# Mutations in a nanobody against a polymerase nucleotidyl transferase domain-containing protein

Target, from the Bacteroidota/Chlorobiota group: MNSKEKHIIALIKSKIQGKNPEADIILFGSHARGNANNDSDWDILILLKSSDVSRKLEQEYRHELFDVELETGEPISTFVFSKTDWETNHSVTPLYYNISREGIRI

Starting nanobody, numbered sequentially like the target: EVQLVESGGGLVQTGGSLRLSCTASGSSVPIMLDGWYRQVPGTQYELVAGITVFGSTKYEDSVKGRFTISRDNAKNTLYLQMNSLKPEDTGMYYCAGRVVGVPGLSWGQGTQVTVSS

Predicted complex (target, then binder):
Amino acid sequence: MNSKEKHIIALIKSKIQGKNPEADIILFGSHARGNANNDSDWDILILLKSSDVSRKLEQEYRHELFDVELETGEPISTFVFSKTDWETNHSVTPLYYNISREGIRI
Amino acid sequence: EVQLVESGGGLVQTGGSLRLSCTASGSSVPIMLDGWYRQVPGTQYELVAGITVFGSTKYEDSVKGRFTISRDNAKNTLYLQMNSLKPEDTGMYYCAGRVVGVPGLSWGQGTQVTVSS
């Protein structure tokens, strides 16, 4: 992993932990797997302890990562859920299955 | 370069217990520790216990109820508590994980577990 990629991970972690130190931040997709190319998104799952994740709260986290995208020039796809909702209502989805196999906590 | 380092193996009598630990050394890159594999002499590698990024666990049938996998996410340390050990559990035990940007599983050097009758 090169120095630019290490920097991007550190920025993502800093932005999200600065907003919520208890948030789980999980990298998945091609950057986690090791087969990313120049056009690949950084796929980021954020799990919050809150029992409810409103559209407004989701957008606040997306905006934090937009700042990282602007600074680095790297596209970021952001997924935000409550941890409870993720485990209860999403555990049968292909997305859940894929992240369960390839996700890396950062 | 990331290195996975297992510890806690050794010689123990039937019915005894061991606790294996796995840590990543020499790494500033995130790594997710996924599970424990073993090779019993004369056999293929087999998954002993696995734990997903979300904390769900799975166990090989012969160890279910005797072994417990756990992970300390803050320390990024993987554990295997092995109770009621049997001679059939004798083998080399490996920690496995995934490193950001590295295809496939990364393996440790292994720790020997020997269960005497």
């Amino acid at each position: 992993m090169n120095s630019k990629e290490k920097h991007i991970i550190a920025l993502i972690k800093s932005k999200i932990q600065g907003k919520n130190p208890e948030a789980d931040i999980i990298l998945f997709g091609s950057h986690a797997r090791g087969n990313a190319n120049n056009d690949s998104d950084w796929d980021i799952l954020i799990l919050l302890k809150s029992s409810d994740v409103s559209r407004k709260l989701e957008q606040e986290y997306r905006h934090e990562l937009f700042d990282v995208e602007l600074e680095t020039g790297e596209p970021i796809s952001t997924f935000v859920f409550s941890k409870t909702d993720w485990e209860t209502n999403h555990s049968v989805t292909p997305l859940y299955y894929n992240i369960s196999r390839e996700g890396i906590r950062i | 370069e990331v290195q996975l380092v297992e510890s806690g193996g050794g010689l123990v009598q039937t019915g005894g217990s061991l606790r294996l630990s796995c840590t990543a050394s020499g790494s500033s890159v995130p790594i997710m520790l996924d599970g424990w594999y073993r090779q019993v002499p004369g056999t293929q590698y087999e998954l002993v216990a696995g734990i997903t990024v979300f904390g769900s666990t799975k166990y090989e049938d012969s160890v279910k109820g005797r072994f417990t996998i756990s992970r300390d996410n803050a320390k990024n340390t993987l554990y295997l508590q092995m109770n009621s050990l049997k001679p059939e559990d004798t083998g080399m035990y490996y920690c496995a994980g995934r490193v950001v940007g590295v295809p496939g599983l990364s393996w440790g050097q292994g720790t020997q577990v020997t269960v005497s009758s």

All structures and binding effects are predictions from modelled interfaces, not measurements.

## Met32→Gln/Val99→Lys

The binder's CDR1 Met32 packs against target Ile104 and Arg105, while CDR3 Val99 only grazes target Ala32 and Ile104. With both mutations, the binder is predicted to hold the target more firmly, and this mutant becomes the current lead.

Gln32 keeps the Ile104 contact and hydrogen-bonds to the Arg105 backbone, while Lys99 remains peripheral. Binder Val53 gains a backbone hydrogen bond to Arg105 but loses contact with target Ser100. The new bonds plausibly outweigh any repulsion from binder Arg71, now near Arg105.

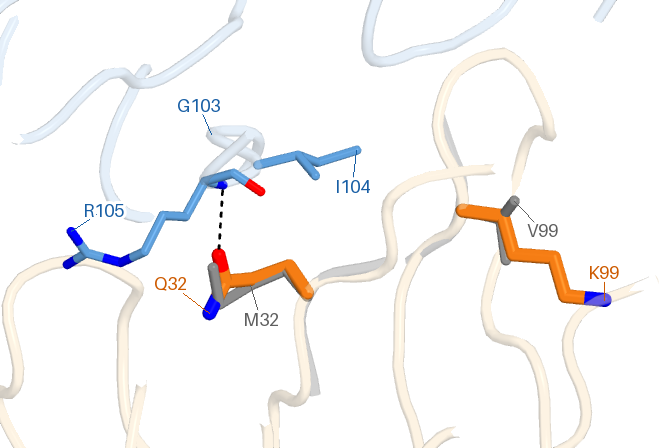
Met32→Gln/Val99→Lys near target Gly103, Ile104 and Arg105, with old side chains gray, new ones orange and target residues blue. Each close-up shows one of several predicted models, with close polar atoms joined by dashes; a bond that most other predictions lack is treated as absent in the text.

## Thr52→Ile/Val100→Asn

CDR2 Thr52 rests on target Ser100, and CDR3 Val100 on target Met1, Leu27 and Ile104. The model estimates that these mutations greatly diminish binding. No reliable pose emerges, but an amide probably suits this hydrophobic patch poorly.

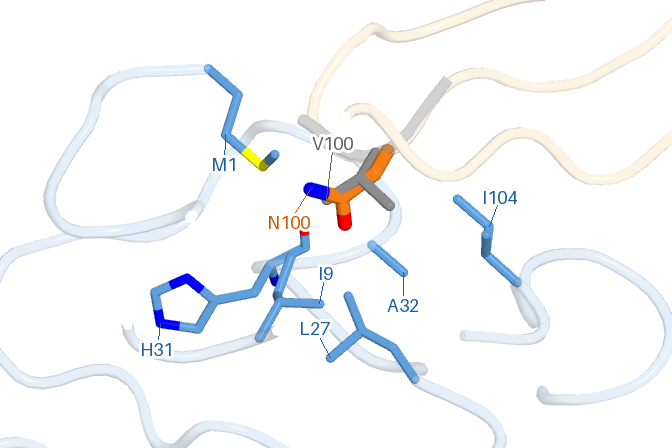
Val100→Asn near target Met1, Leu27 and Ile104.

## Ser28→Asp/Phe54→Ile/Arg98→Asp/Gly101→Ala

Binder Ser28 makes no lasting contact, whereas CDR2 Phe54 nestles among target Ile26, Leu45, Leu47, Trp86, Tyr96, Ile99 and Ser100. In CDR3, Arg98 hydrogen-bonds to the target backbone at Arg101, Glu102 and Gly103, and Gly101 pairs backbones with target His31 and Ala32.

This mutant's predicted interaction is far weaker than the current lead's, and its placement is uncertain. Removing the aromatic ring and reversing the charge beside Glu102 could each be costly.

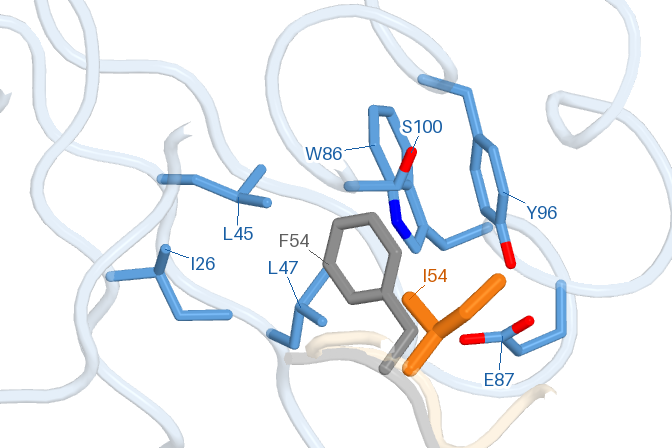
Phe54→Ile, superposed on the earlier pose, near target Ile26, Trp86 and Tyr96.

## Gln32→Asn/Leu33→Pro/Lys99→Ala/Gly101→Phe

Binder Gln32 bonds to the target's Arg105 backbone and Gly101 to that of His31 and Ala32, while Leu33 and Lys99 make little or no contact. These mutations yield a much looser binder in the model.

Asn32 preserves its bond, and Pro33 and Ala99 add no contacts. Phe101 packs against target Met1, Glu5, Ile9, His31 and Trp42 but loses the Ala32 bond, and binder Arg98 releases target Glu102 and Gly103. The ring or the proline may distort CDR3 at a cost the extra packing cannot repay.

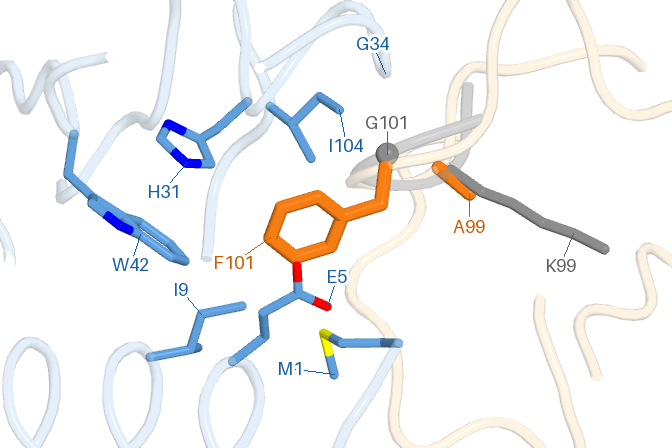
Gly101→Phe/Lys99→Ala near target Glu5, Ile9, His31 and Trp42.

## Val29→Asp/Ser56→Trp/Val100→Ile/Gly101→Ser

CDR1 Val29 touches target Met1, and CDR2 Ser56 brushes target Tyr96. Binder Val100 covers the Met1/Leu27/Ile104 patch, and Gly101 pairs with target His31 and Ala32. The combination is predicted to improve binding and becomes the current lead.

Asp29 adds a salt bridge to target Lys6, Trp56 hydrogen-bonds to target Glu87 and Tyr96, and the larger Ile100 also reaches target Ile9. Ser101 bonds to target Glu5 and keeps the His31 pairing, though not that with Ala32. Binder Arg98 loses its bond to target Arg101. All four new residues complement their surroundings, so none can be credited alone.

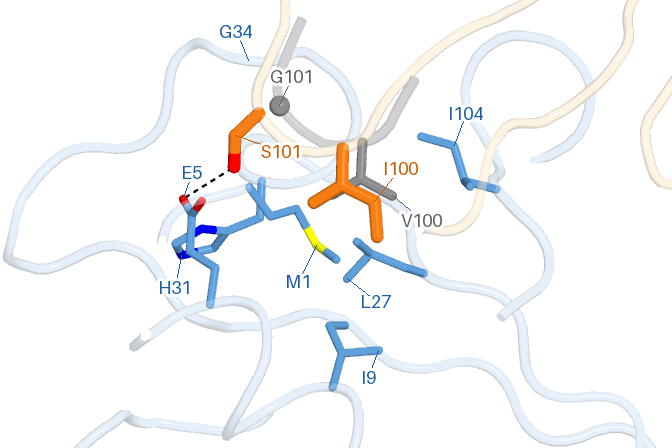
Val100→Ile/Gly101→Ser near target Glu5, Ile9, Leu27 and His31.

## Asp29→Glu/Phe54→Val/Lys99→Thr/Ser101→Gly

Binder Asp29 pairs with target Lys6, Phe54 fills its hydrophobic pocket, Lys99 is peripheral, and Ser101 bonds to target Glu5. This mutant's predicted affinity is far lower than the current lead's.

Glu29 keeps the salt bridge, Thr99 stays peripheral, and Gly101 trades the Glu5 bond for the Ala32 pairing. Val54 touches only target Glu87 and Tyr96, so an underfilled pocket is the likeliest cause.

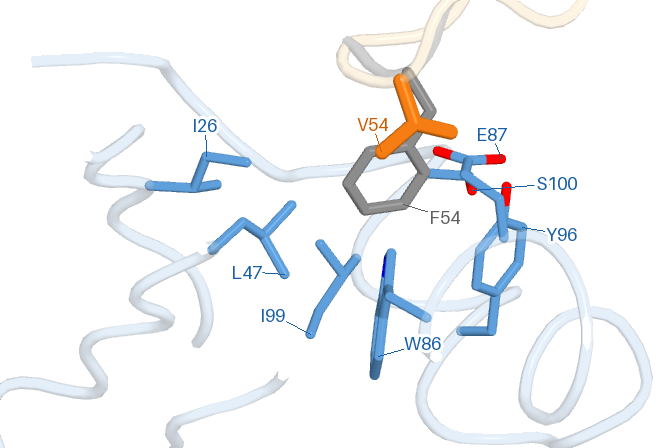
Phe54→Val near target Ile26, Trp86, Glu87 and Tyr96.

## Arg98→Phe/Ile100→Tyr/Ser101→Lys/Val102→Gln

In CDR3, Arg98 bonds to the target backbone at Glu102 and Gly103, Ile100 covers the hydrophobic patch, Ser101 bonds to target Glu5, and Val102 skims target Ala32 to Gly34. With these mutations, the binder is expected to hold the target much less firmly.

Tyr100 and Lys101 both engage Glu5, the latter by a salt bridge, and Gln102 remains marginal. However, Phe98 cannot make arginine's hydrogen bonds, Tyr100 misses target Ile9 and Ile104, and binder Asp29 loses its salt bridge. These losses apparently dominate.

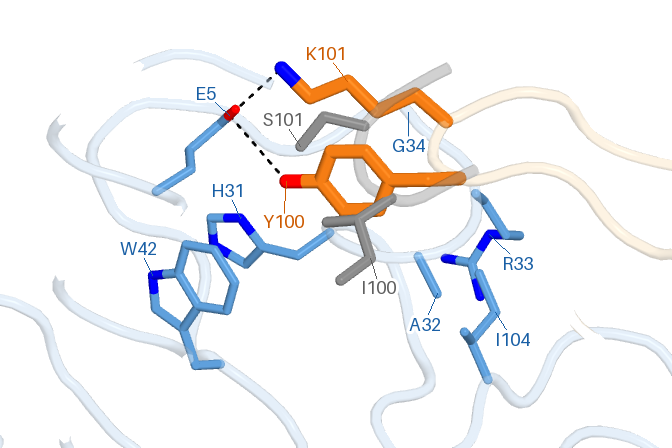
Ile100→Tyr/Ser101→Lys near target Glu5, Ala32 and Gly34.

## Gln32→Trp/Phe54→Val

Binder Gln32 bonds to the target's Arg105 backbone, and Phe54 contacts the pocket around target Trp86. The model estimates a large drop in binding and settles on no dependable pose. Valine probably underfills the pocket again, and tryptophan may crowd target Ile104.

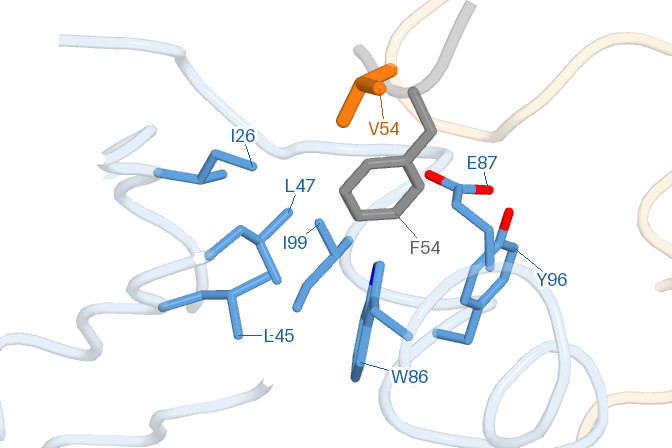
Phe54→Val near target Ile26, Leu45, Trp86 and Tyr96.

## Gln32→Thr/Trp56→Arg

Binder Gln32 contacts target Ile104 and Arg105, and Trp56 hydrogen-bonds to target Glu87 and Tyr96. The mutant's predicted interaction is weaker than the current lead's.

Thr32 retains both contacts, while Arg56 forms a salt bridge with Glu87 and still bonds to Tyr96. The contacts do not explain the decline.

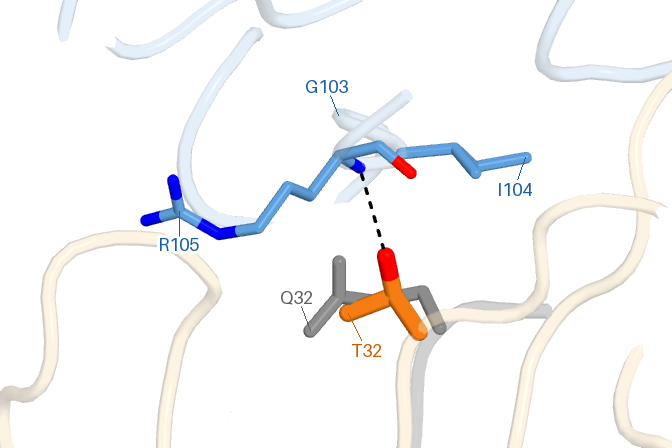
Gln32→Thr near target Gly103, Ile104 and Arg105.

## Pro30→Ala/Phe54→Trp

CDR1 Pro30 packs against target Ile106, and binder Phe54 against the pocket lining. The pair yields a far looser predicted binder with no well-defined pose. The indole may be too large for the pocket, and alanine may make CDR1 more flexible.

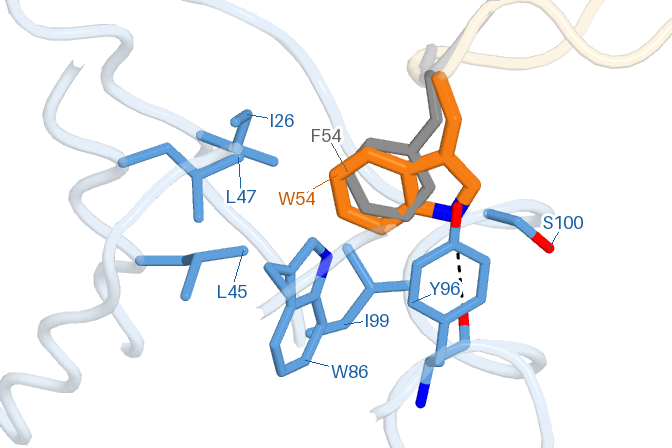
Phe54→Trp near target Ile26, Leu45, Trp86 and Tyr96.

## Asp29→Val/Phe54→Ile/Arg98→Asp/Pro103→Trp

Binder Asp29 pairs with target Lys6, Phe54 occupies the pocket, Arg98 bonds to target Glu102 and Gly103, and CDR3 Pro103 rests on target Gly34. These mutations are predicted to weaken binding sharply. The pose is unresolved, but the Ile54/Asp98 pair, shared with an earlier mutant that fared similarly, is a likely contributor.

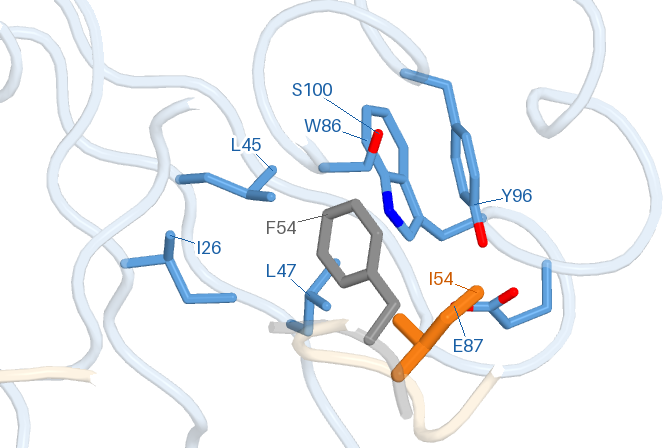
Phe54→Ile, superposed on the earlier pose, near target Leu45, Trp86 and Tyr96.

## Arg98→Lys/Ile100→Arg/Ser101→Thr/Val102→Gly

Binder Arg98 and Ser101 supply hydrogen bonds, Ile100 covers target Met1, Ile9, Leu27 and Ile104, and Val102 makes only glancing contact. Computed affinity is far below the current lead's, and the model cannot place the binder reliably. Arg100 would bring charge into a hydrophobic patch, and lysine may not reproduce the hydrogen bonding of Arg98.

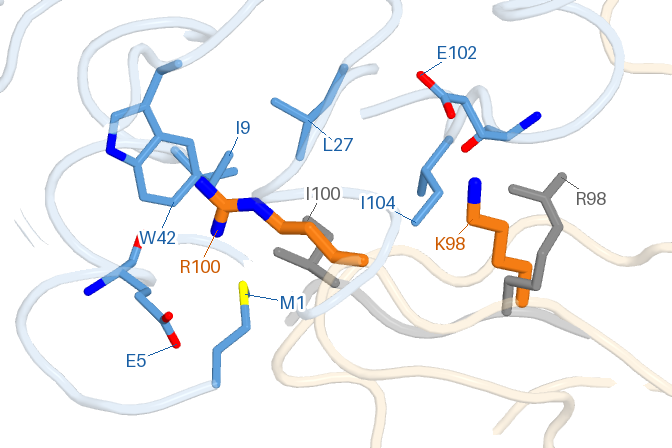
Ile100→Arg/Arg98→Lys, superposed on the earlier pose, near target Leu27, Glu102 and Ile104.

## Val53→Trp/Phe54→His/Arg98→Phe/Ser101→Lys

CDR2 Val53 packs against target Ile26, Ser100 and Gly103, next to Phe54 in the pocket. Binder Arg98 bonds to the target backbone, and Ser101 to target Glu5. With these mutations, the binder's predicted hold is much weaker, and no trustworthy pose results. Bulk at position 53 and a polar ring at 54 may both fit badly, compounding the loss of Arg98.

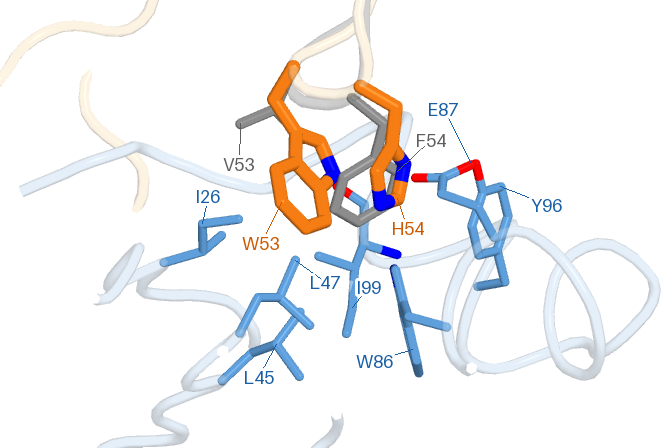
Phe54→His/Val53→Trp, superposed on the earlier pose, near target Ile26, Trp86 and Tyr96.

## Gln32→Thr/Pro103→Lys

Binder Gln32 contacts target Ile104 and Arg105, and Pro103 lies against target Gly34. The model estimates that the pair greatly diminishes binding.

Thr32 again keeps its contacts, and Lys103 touches target Gly34 and Asn35, so the contacts offer no explanation. The other Thr32 mutant declines less, hinting that proline helps shape CDR3.

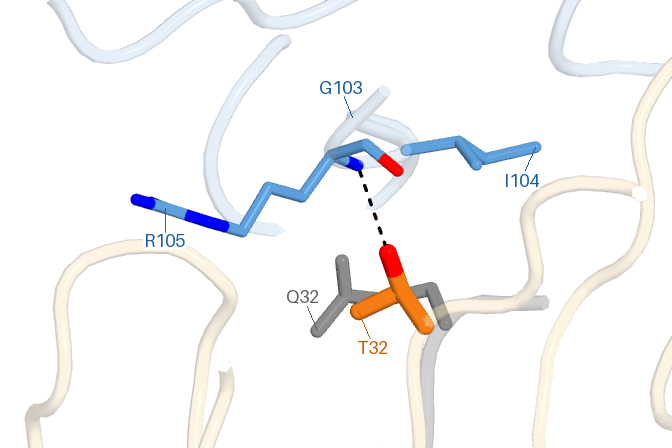
Gln32→Thr beside target Ile104 and Arg105.

## Gln32→Leu/Val53→Tyr/Ile100→Trp/Ser101→Asp

Binder Gln32 and Val53 both bond to target Arg105, Ile100 covers the hydrophobic patch, and Ser101 bonds to target Glu5. The mutant's modelled interaction is far weaker than the current lead's, with an uncertain pose. The two large rings may crowd the interface, and Asp101 could repel Glu5.

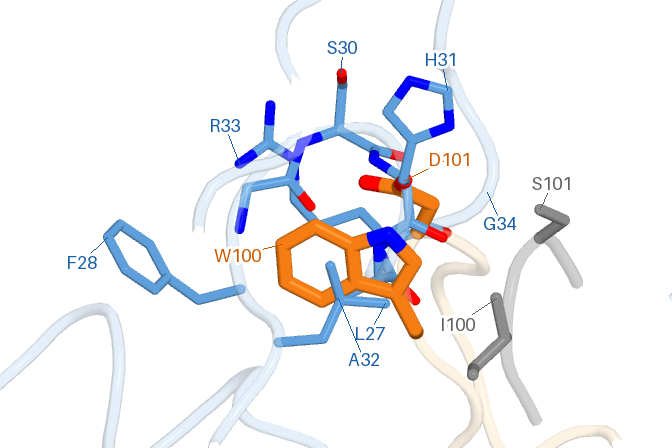
Ile100→Trp/Ser101→Asp, superposed on the earlier pose, near target Leu27, His31 and Ala32.

## Thr52→Val/Ile100→Glu

Binder Thr52 touches target Ser100, and Ile100 packs against target Met1, Ile9, Leu27 and Ile104. These mutations yield a much looser predicted binder that lacks a convincing pose. Burying a carboxylate is probably costly, although both mutants at position 52 also alter position 100, so the effects cannot be separated.

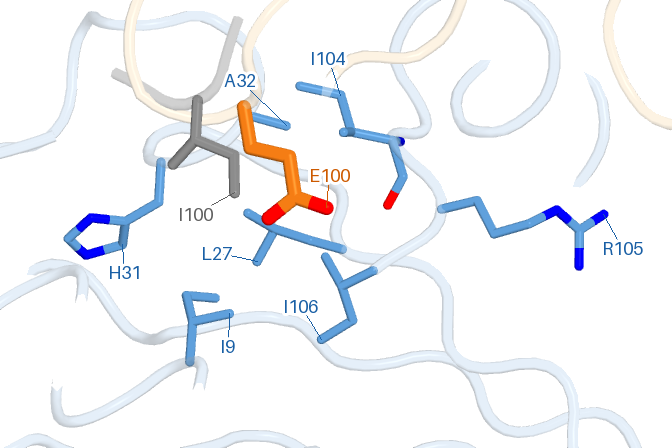
Ile100→Glu, superposed on the earlier pose, near target Ile9, Leu27 and Ile104.

## Final design and target preferences

The best design carries Val29→Asp/Met32→Gln/Ser56→Trp/Val99→Lys/Val100→Ile/Gly101→Ser. It has a confidently modelled interface and is predicted to bind far better than the starting nanobody.

Final sequence: EVQLVESGGGLVQTGGSLRLSCTASGSSDPIQLDGWYRQVPGTQYELVAGITVFGWTKYEDSVKGRFTISRDNAKNTLYLQMNSLKPEDTGMYYCAGRKISVPGLSWGQGTQVTVSS

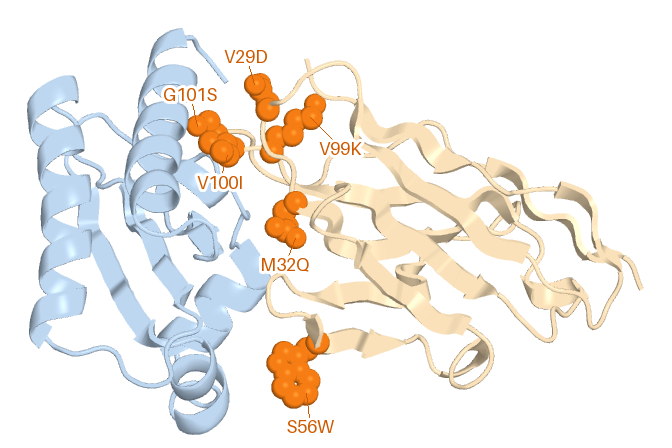
The final complex, with the target pale blue, the binder pale orange and side chains that differ from the start as orange spheres.

Because every mutant combines mutations, preferences at single positions are inferences. The predictions favor two hydrophobic anchors on the binder: phenylalanine at 54, in the target pocket formed by Ile26, Leu45, Trp86, Tyr96, Ile99 and Ser100, and isoleucine or valine at 100, against target Met1, Ile9, Leu27 and Ile104. Compact Val53 and the prolines at 30 and 103 add packing.

Around these anchors, they favor binder Arg98 and Gln32 for hydrogen bonds to the target backbone between Glu102 and Arg105, and a small residue at 101 that preserves pairing with target His31. An acidic residue at 29 complements target Lys6, and Trp56 bonds to target Glu87 and Tyr96.

The predictions disfavor smaller, larger or more polar replacements for Phe54, polar, charged or aromatic residues at 100, bulk at 53 or 101, and loss of Arg98. A new salt bridge or extra packing does not appear to compensate for disturbing these positions.